Interviewer: The target is an ACT domain-containing protein from Clostridia: MIKQNIVFIENKAGSLQKVTGLLAEAGIDIYGFACFDAPEFALFRMVTNQADEAEKILTENGYMNRVTEVIAVDLKDEVGGLNTVLQVLGNCNVNLDYIYTSYHRGNSLPIMILQTDDVFVTENVLSNNGFRVLNSLEG

The starting minibinder is: SNPDTDKELDNIKNQIQDVLDYMKKNGVKNKKVTDRLKVLKGNVGKISLKKILEELMAIINLATDKKVKDMIFDTIVVVFYLIIREAQ

Backbone model:
Amino acid sequence: MIKQNIVFIENKAGSLQKVTGLLAEAGIDIYGFACFDAPEFALFRMVTNQADEAEKILTENGYMNRVTEVIAVDLKDEVGGLNTVLQVLGNCNVNLDYIYTSYHRGNSLPIMILQTDDVFVTENVLSNNGFRVLNSLEG
Amino acid sequence: SNPDTDKELDNIKNQIQDVLDYMKKNGVKNKKVTDRLKVLKGNVGKISLKKILEELMAIINLATDKKVKDMIFDTIVVVFYLIIREAQ
């Protein structure tokens, strides 16, 4: 598993750019993200090269935020495509909470970021079906 | 009310209780946090999800224990998700 940053951001023009600007100024790179909107707030999920430093910066700037662990799966070829992952999880009665895409530093193949109701079963099932579960996006 | 909504409200009550249980079992003493969590738990189902969210956001700012903050954050995410679903 890898670390994911989660932050609540006001759903106003410029609010997301303010957060990404803070991270960019600190040299923190965002490899993948997903955003869940509501009228007053957005829930922004991201995978970065410096999750703990991002948490510190976001906290110091008054953002409500958390670091969690998520599963990162390397999709090396079309045999390991999205549908195969979803089918494998479905056959094991694992419920998918959310997914989004990311990339390695210096690798062109997509990475699947996912959360489930049972991360231990998910990692074991994916490994047993030939998927490479990652512990780092730094290559 | 919707039976699925009642189940989700019970889940929120249980998550709040889990925070209180963690604090008691682990000797985490913060009367402002525990008193407000107890009142909020009693108000779940009696006040709007928006008001529940606002109170949880206020409570997390009073918390100092990392695990307590993380547990409250996770409850906030659950309430936020329910607000999105009801806005549909």
């Amino acid at each position: 598993m890898i670390k994911q940053n989660i932050v609540f951001i006001e759903n106003k023009a410029g609010s997301l750019q303010k957060v990404t600007g803070l991270l960019a100024e600190a040299g923190i790179d965002i490899y993948g993200f997903a955003c869940f909107d509501a009228p007053e707030f957005a829930l922004f999920r991201m995978v970065t090269n410096q999750a703990d430093e991002a948490e510190k910066i976001l906290t110091e700037n008054g953002y409500m935020n958390r670091v969690t662990e998520v599963i990162a799966v390397d999709l090396k070829d079309e045999v390991g495509g999205l549908n195969t992952v979803l089918q494998v999880l479905g056959n094991c009665n694992v419920n998918l909470d959310y997914i989004y895409t990311s990339y390695h530093r210096g690798n062109s193949l997509p990475i699947m970021i996912l959360q489930t109701d049972d991360v231990f079963v998910t990692e074991n099932v994916l490994s047993n079906n030939g998927f490479r579960v990652l512990n780092s996006l730094e290559g | 009310s919707n039976p699925d909504t009642d189940k989700e409200l019970d889940n929120i009550k249980n998550q709040i209780q889990d925070v209180l249980d963690y604090m008691k079992k682990n000797g985490v003493k913060n009367k402002k946090v525990t008193d407000r969590l107890k009142v909020l738990k009693g108000n779940v189902g009696k006040i709007s999800l928006k008001k529940i969210l606002e109170e949880l956001m206020a409570i997390i700012n009073l918390a100092t224990d990392k695990k307590v903050k993380d547990m409250i954050f996770d409850t906030i995410v659950v309430v936020f998700y329910l607000i999105i679903r009801e806005a549909q």

Designer: All structures here are computer models, and the effects on binding are predicted from them, not measured.

Interviewer: Binder I83, in helix 4, has no steady target contact. How would binding shift with I83Y?

Designer: It would probably strengthen. Tyrosine reaches target A38 and E40 and hydrogen-bonds to E40, so its length and polar tip seem to suit this loop edge. This design becomes the incumbent, the base for further mutations.

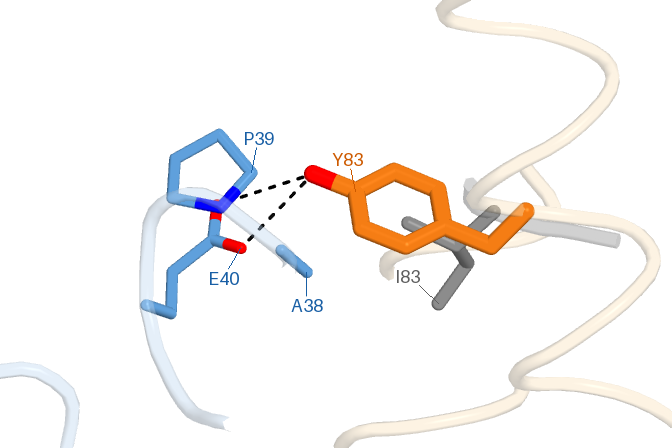
I83Y beside target A38, P39 and E40, with the old side chain gray, the new one orange and target residues blue. In every panel, a dashed line is a polar contact in that particular model; the text counts only contacts that most of the models share.

Interviewer: Binder F80, in helix 4, nestles among target F8, F36, A38, F41 and L43. Is the binder improved by F80I?

Designer: It appears not; predicted binding worsens sharply. Isoleucine loses target F36 and A38, probably because its shorter, early-branching shape fills this hydrophobic pocket poorly.

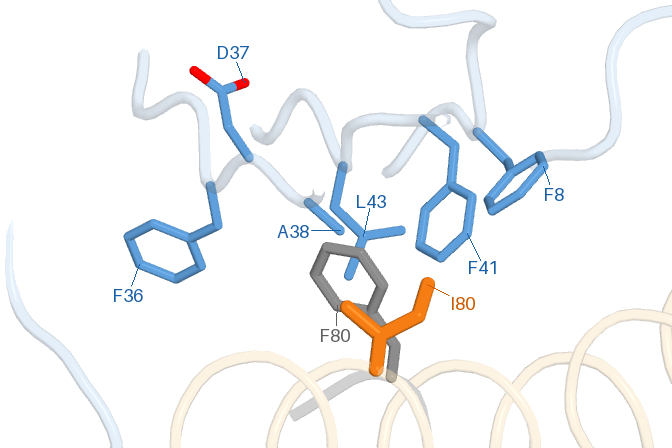
F80I among target F8, F36, A38, F41 and L43.

Interviewer: Binder D70, in helix 4, forms a salt bridge with target R66. Would D70Y hurt binding?

Designer: Yes, it's predicted to hurt. Tyrosine still touches target R66 and hydrogen-bonds to E55, but that apparently cannot replace the charge pairing.

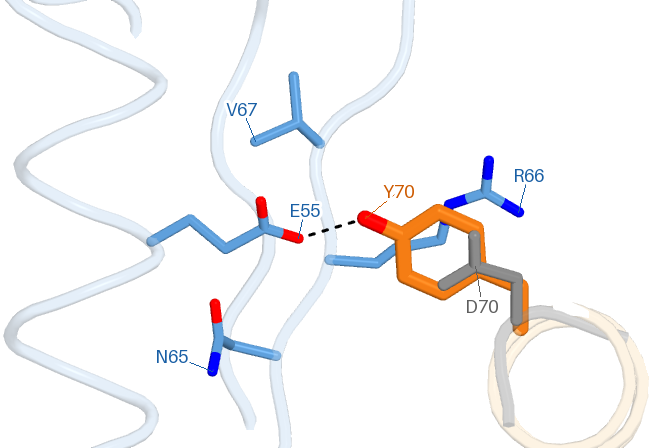
D70Y near target E55 and R66.

Interviewer: Binder L53, in helix 3, has no steady contact, while K66, in helix 4, pairs with target E55. Weaker or stronger with L53F/K66V?

Designer: Much weaker, in the prediction. Phenylalanine meets target F8 and F41, but valine loses the salt bridge, and binder D70 and D74 pack less against target R66. Either mutation could be responsible.

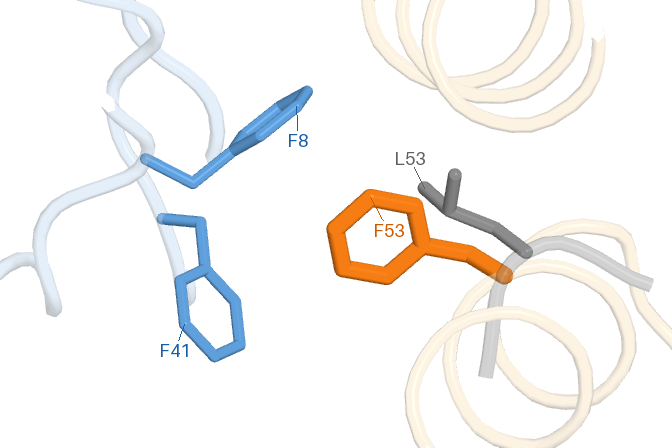
L53F beside target F8 and F41.

Interviewer: Back to binder F80 in its hydrophobic pocket. Is the F80V variant a stronger binder?

Designer: No, it's predicted to be far weaker. Valine reaches only target L43, likely leaving much of the pocket empty.

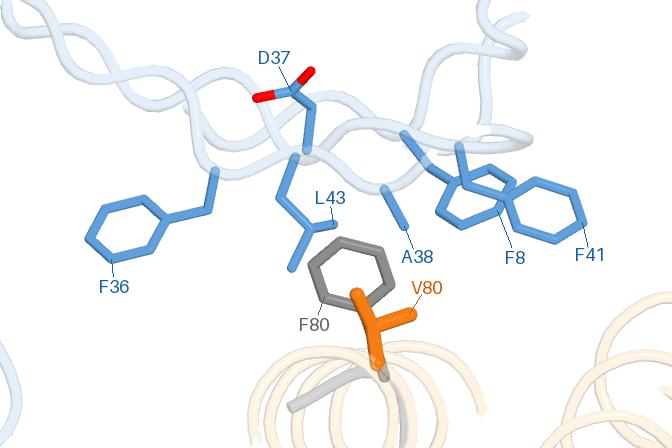
F80V among target F8, F36, A38, F41 and L43.

Interviewer: Binder F73, in helix 4, lies across target I6, F8, M64, N65 and R66. Is F73V stronger than the incumbent?

Designer: No, it's expected to be far weaker. No reliable bound arrangement emerges, so there are no contacts to explain why.

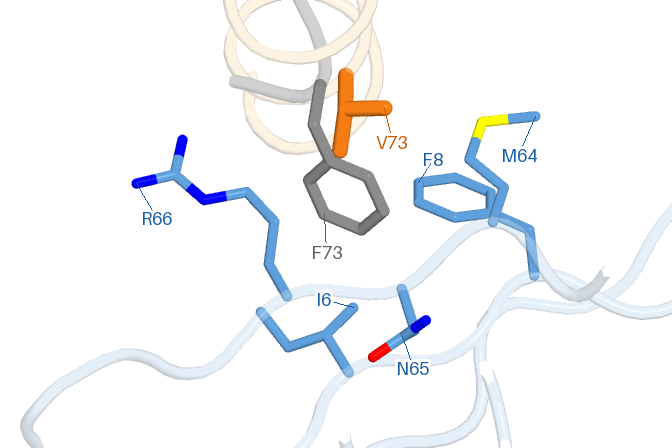
F73V with target I6, F8, M64, N65 and R66.

Interviewer: Binder K29, in a loop, has no steady contact; V77, in helix 4, touches target F8 and L43. How would binding shift with K29R/V77E?

Designer: It would likely weaken. Binder R29 finds no partner. E77 forms salt bridges with target R45 and R66, but binder K66 and D70 lose theirs. Trading hydrophobic packing for competing charge pairs may be the cost, though neither mutation is tested alone.

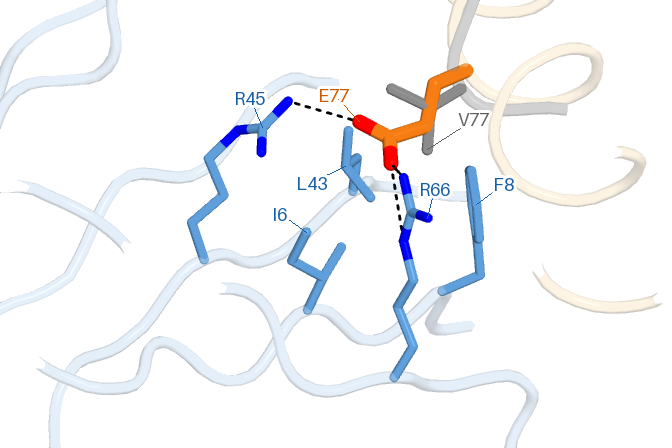
V77E near target F8, L43, R45 and R66.

Interviewer: Binder F73 still covers the patch around target I6 and M64. Is the binder improved by F73P?

Designer: It appears not; predicted binding falls steeply, and the binder's placement is uncertain. Proline removes the ring and a backbone hydrogen-bond donor, so it may distort helix 4.

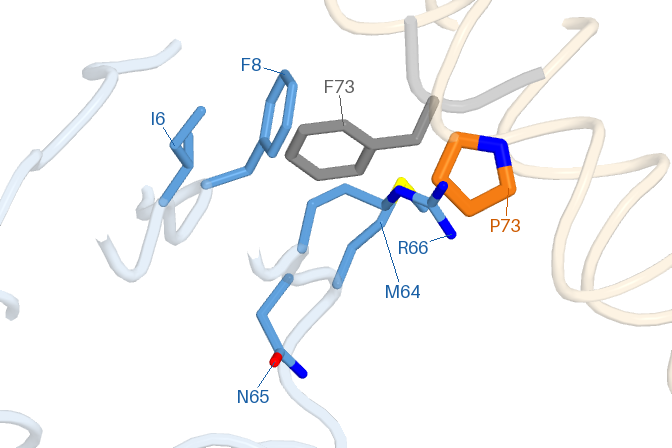
F73P with target I6, F8, M64, N65 and R66.

Interviewer: Would F80D, replacing the binder's ring among target F8, F36 and F41, hurt binding?

Designer: Yes, it's predicted to hurt badly. Aspartate touches target L43 and pairs with R45, while the binder shifts and helix 3 loses contacts with target E40 and M64. The greasy pocket probably accommodates a charge poorly. The incumbent still carries only I83Y.

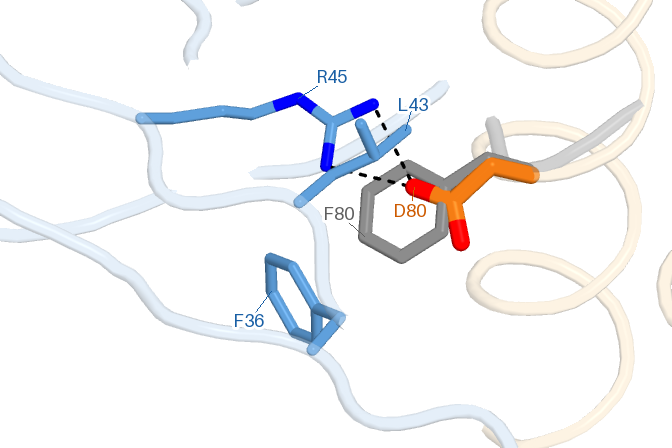
F80D near target F36, L43 and R45, with the old binder laid onto the new pose.

Interviewer: Binder I76, in helix 4, rests against target F8. Weaker or stronger with I76G?

Designer: Stronger, by prediction, and it joins the incumbent. Glycine only grazes target F8 and M64, but in helix 3, binder L53 now meets target F8, and binder K50 and E54 meet target F41. Removing bulk may let that helix settle closer, outweighing glycine's usual cost to helix stability.

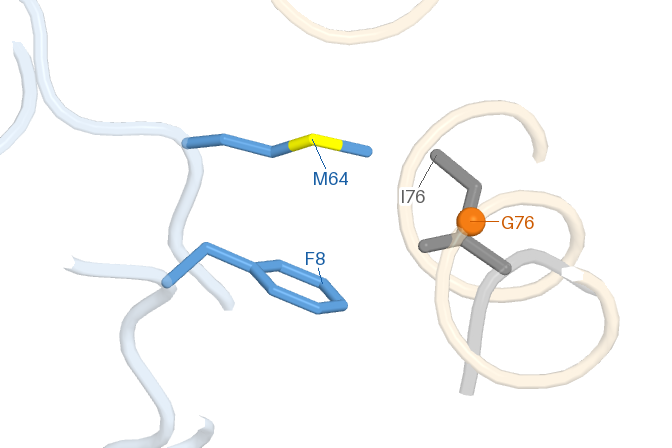
I76G beside target F8 and M64.

Interviewer: Binder I60, in helix 3, touches target M64. Is the I60W variant a stronger binder?

Designer: Yes, it's predicted to be stronger, and it carries forward. Tryptophan spreads over target T59, Y63, M64 and N65. The broad ring plausibly buries enough surface to offset the lost salt bridge between binder K50 and target E40.

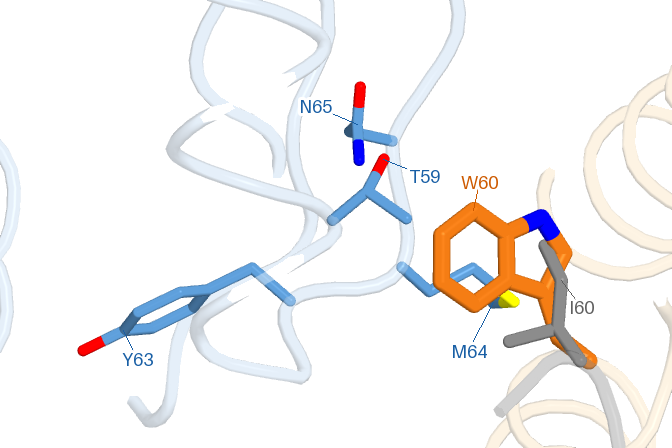
I60W against target T59, Y63, M64 and N65.

Interviewer: In helix 4, binder Y83 touches target A38 and P39 and hydrogen-bonds to E40; binder I84 touches target A38. Is Y83H/I84A stronger than the incumbent?

Designer: Yes, stronger in the model, so both mutations stay. Histidine keeps the bond to target E40, adds one to the P39 backbone and lies against P39 and F41. Alanine still touches target A38. A better fit to the loop may explain it, but the two contributions can't be separated.

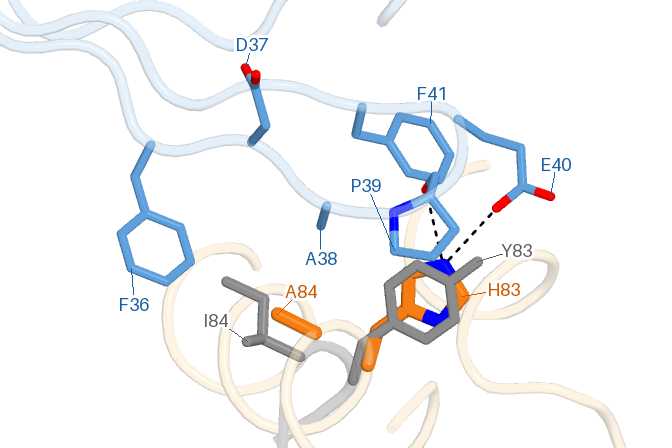
Y83H/I84A beside target A38, P39, E40 and F41.

Interviewer: Binder V77 contacts target F8 and L43, and binder A84 contacts target A38. How would binding shift with V77I/A84E?

Designer: It would probably not shift. Both side chains keep the same partners, so the added bulk and charge seem to find nothing useful. The incumbent stays.

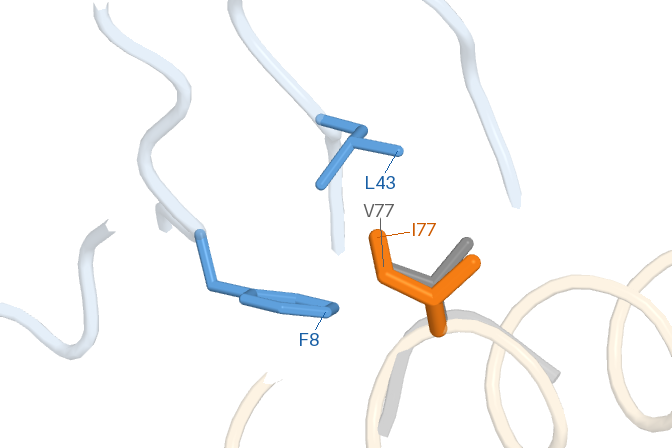
V77I beside target F8 and L43.

Interviewer: Binder L53 now sits against target F8 and F41. Is the binder improved by L53I?

Designer: It appears not; predicted binding hardly changes. Isoleucine meets the same rings, suggesting that either hydrophobic shape serves.

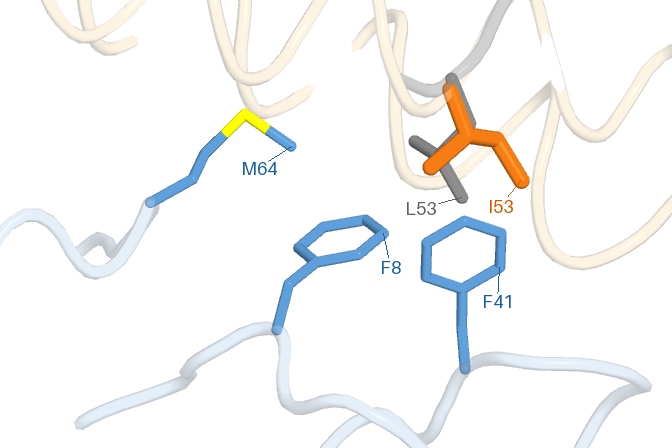
L53I near target F8, F41 and M64.

Interviewer: Binder M57, in helix 3, touches target F8, F41 and M64; binder I72, in helix 4, just brushes M64. Would M57I/I72L hurt?

Designer: No, likely no real effect. Isoleucine gives up target F8 but keeps F41 and M64, and leucine stays peripheral. Enough hydrophobic cover apparently remains.

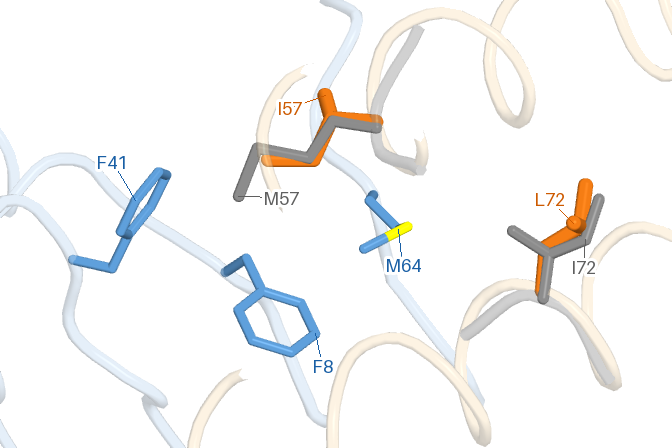
M57I/I72L near target F8, F41 and M64.

Interviewer: Binder F80 now contacts target F8, F36, A38, F41, A42 and L43. Weaker or stronger with F80L?

Designer: Neither, the prediction says. Leucine keeps all those partners except A42. Branching farther from the backbone than isoleucine or valine may give it the necessary reach without a ring, although those two were tried in an earlier incumbent.

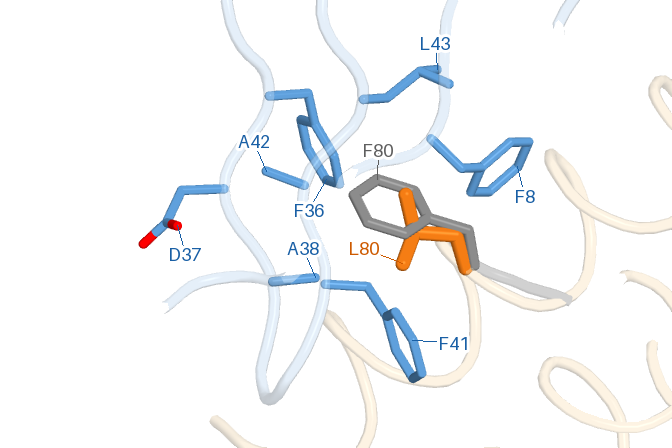
F80L among target F8, F36, A38, F41, A42 and L43.

Interviewer: Binder F73 spans target I6, F8 and M64 through R66. Binder Y81, also in helix 4, touches target F36 and L43 and hydrogen-bonds to R45. Is F73N/Y81F a stronger binder?

Designer: No, it's predicted to bind about as well. Asparagine retains only target R66, while phenylalanine packs against target F36, L43 and R45 without the hydrogen bond. The contacts don't explain this tolerance. Y81F or the mutations already adopted may compensate, or valine and proline may simply have suited the helix less.

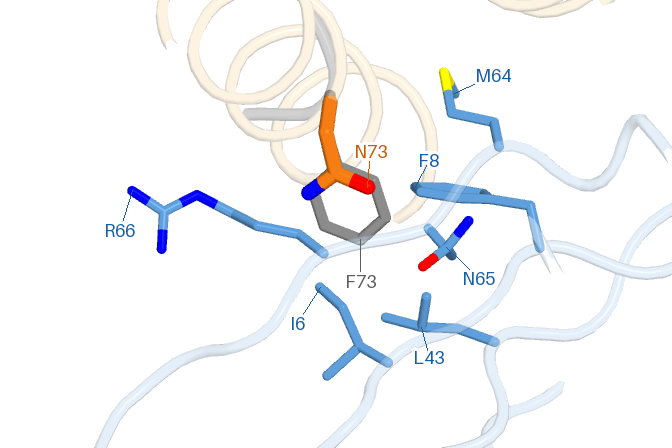
F73N near target I6, F8, M64, N65 and R66.

Interviewer: Binder K66 has its salt bridge to target E55. Is K66N stronger than the incumbent?

Designer: No, it's modelled as equivalent. Asparagine makes no lasting contact, so this bridge seems dispensable here. That casts some suspicion on L53F in the earlier L53F/K66V design, though valine could have its own cost in a helix.

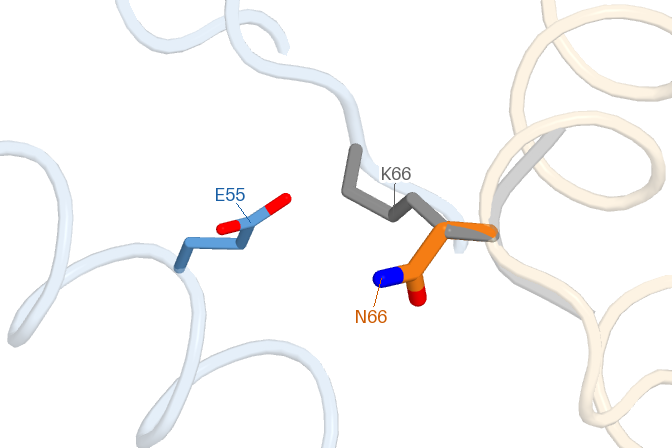
K66N near target E55.

Interviewer: Binder N61, in helix 3, touches target G62 and hydrogen-bonds to its backbone. How would binding shift with N61R?

Designer: It would probably stay level. Arginine also bonds to that backbone, and its extra length and charge appear to add nothing.

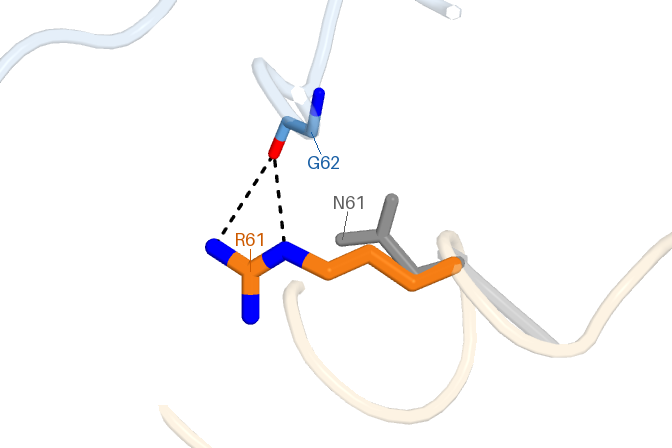
N61R beside target G62.

Interviewer: Which design comes out best overall?

Designer: The one carrying I60W/I76G/Y83H/I84A, written as steps, or I60W/I76G/I83H/I84A relative to the start. It is predicted to bind far better than the starting design, with a confidently modelled interface: SNPDTDKELDNIKNQIQDVLDYMKKNGVKNKKVTDRLKVLKGNVGKISLKKILEELMAIWNLATDKKVKDMIFDTGVVVFYLHAREAQ

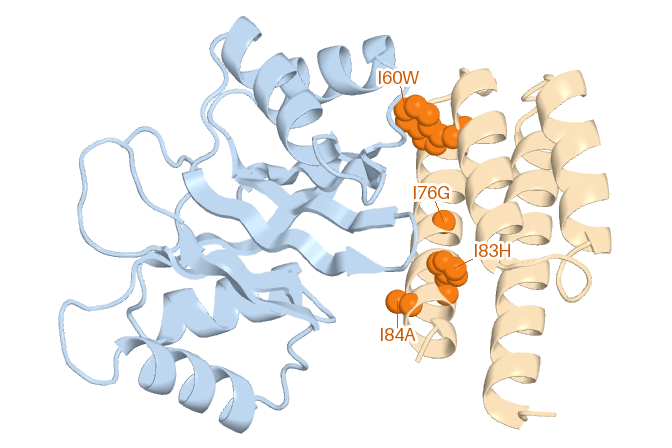
The final complex, with the target pale blue, the binder pale orange and side chains that differ from the start as orange spheres.

Interviewer: What does this target want from a binder?

Designer: The predictions favor hydrophobic cover over target F8, F36, F41, L43 and M64, supplied by helices 3 and 4. Binder position 80 needs a nonpolar side chain with reach, phenylalanine or leucine. Medium-sized hydrophobic residues serve at binder 53, 57 and 77, a broad tryptophan suits 60, and glycine at 76 seems to make room for closer packing. Phenylalanine fits binder 73, though asparagine is tolerated alongside Y81F.

Around that core, they favor a hydrogen-bonding ring at binder 83 facing target P39 and E40, best as histidine with alanine at 84, and aspartate over tyrosine at binder 70 near target R66. They argue against isoleucine, valine or aspartate at binder 80, valine or proline at 73, and the combinations L53F/K66V and K29R/V77E.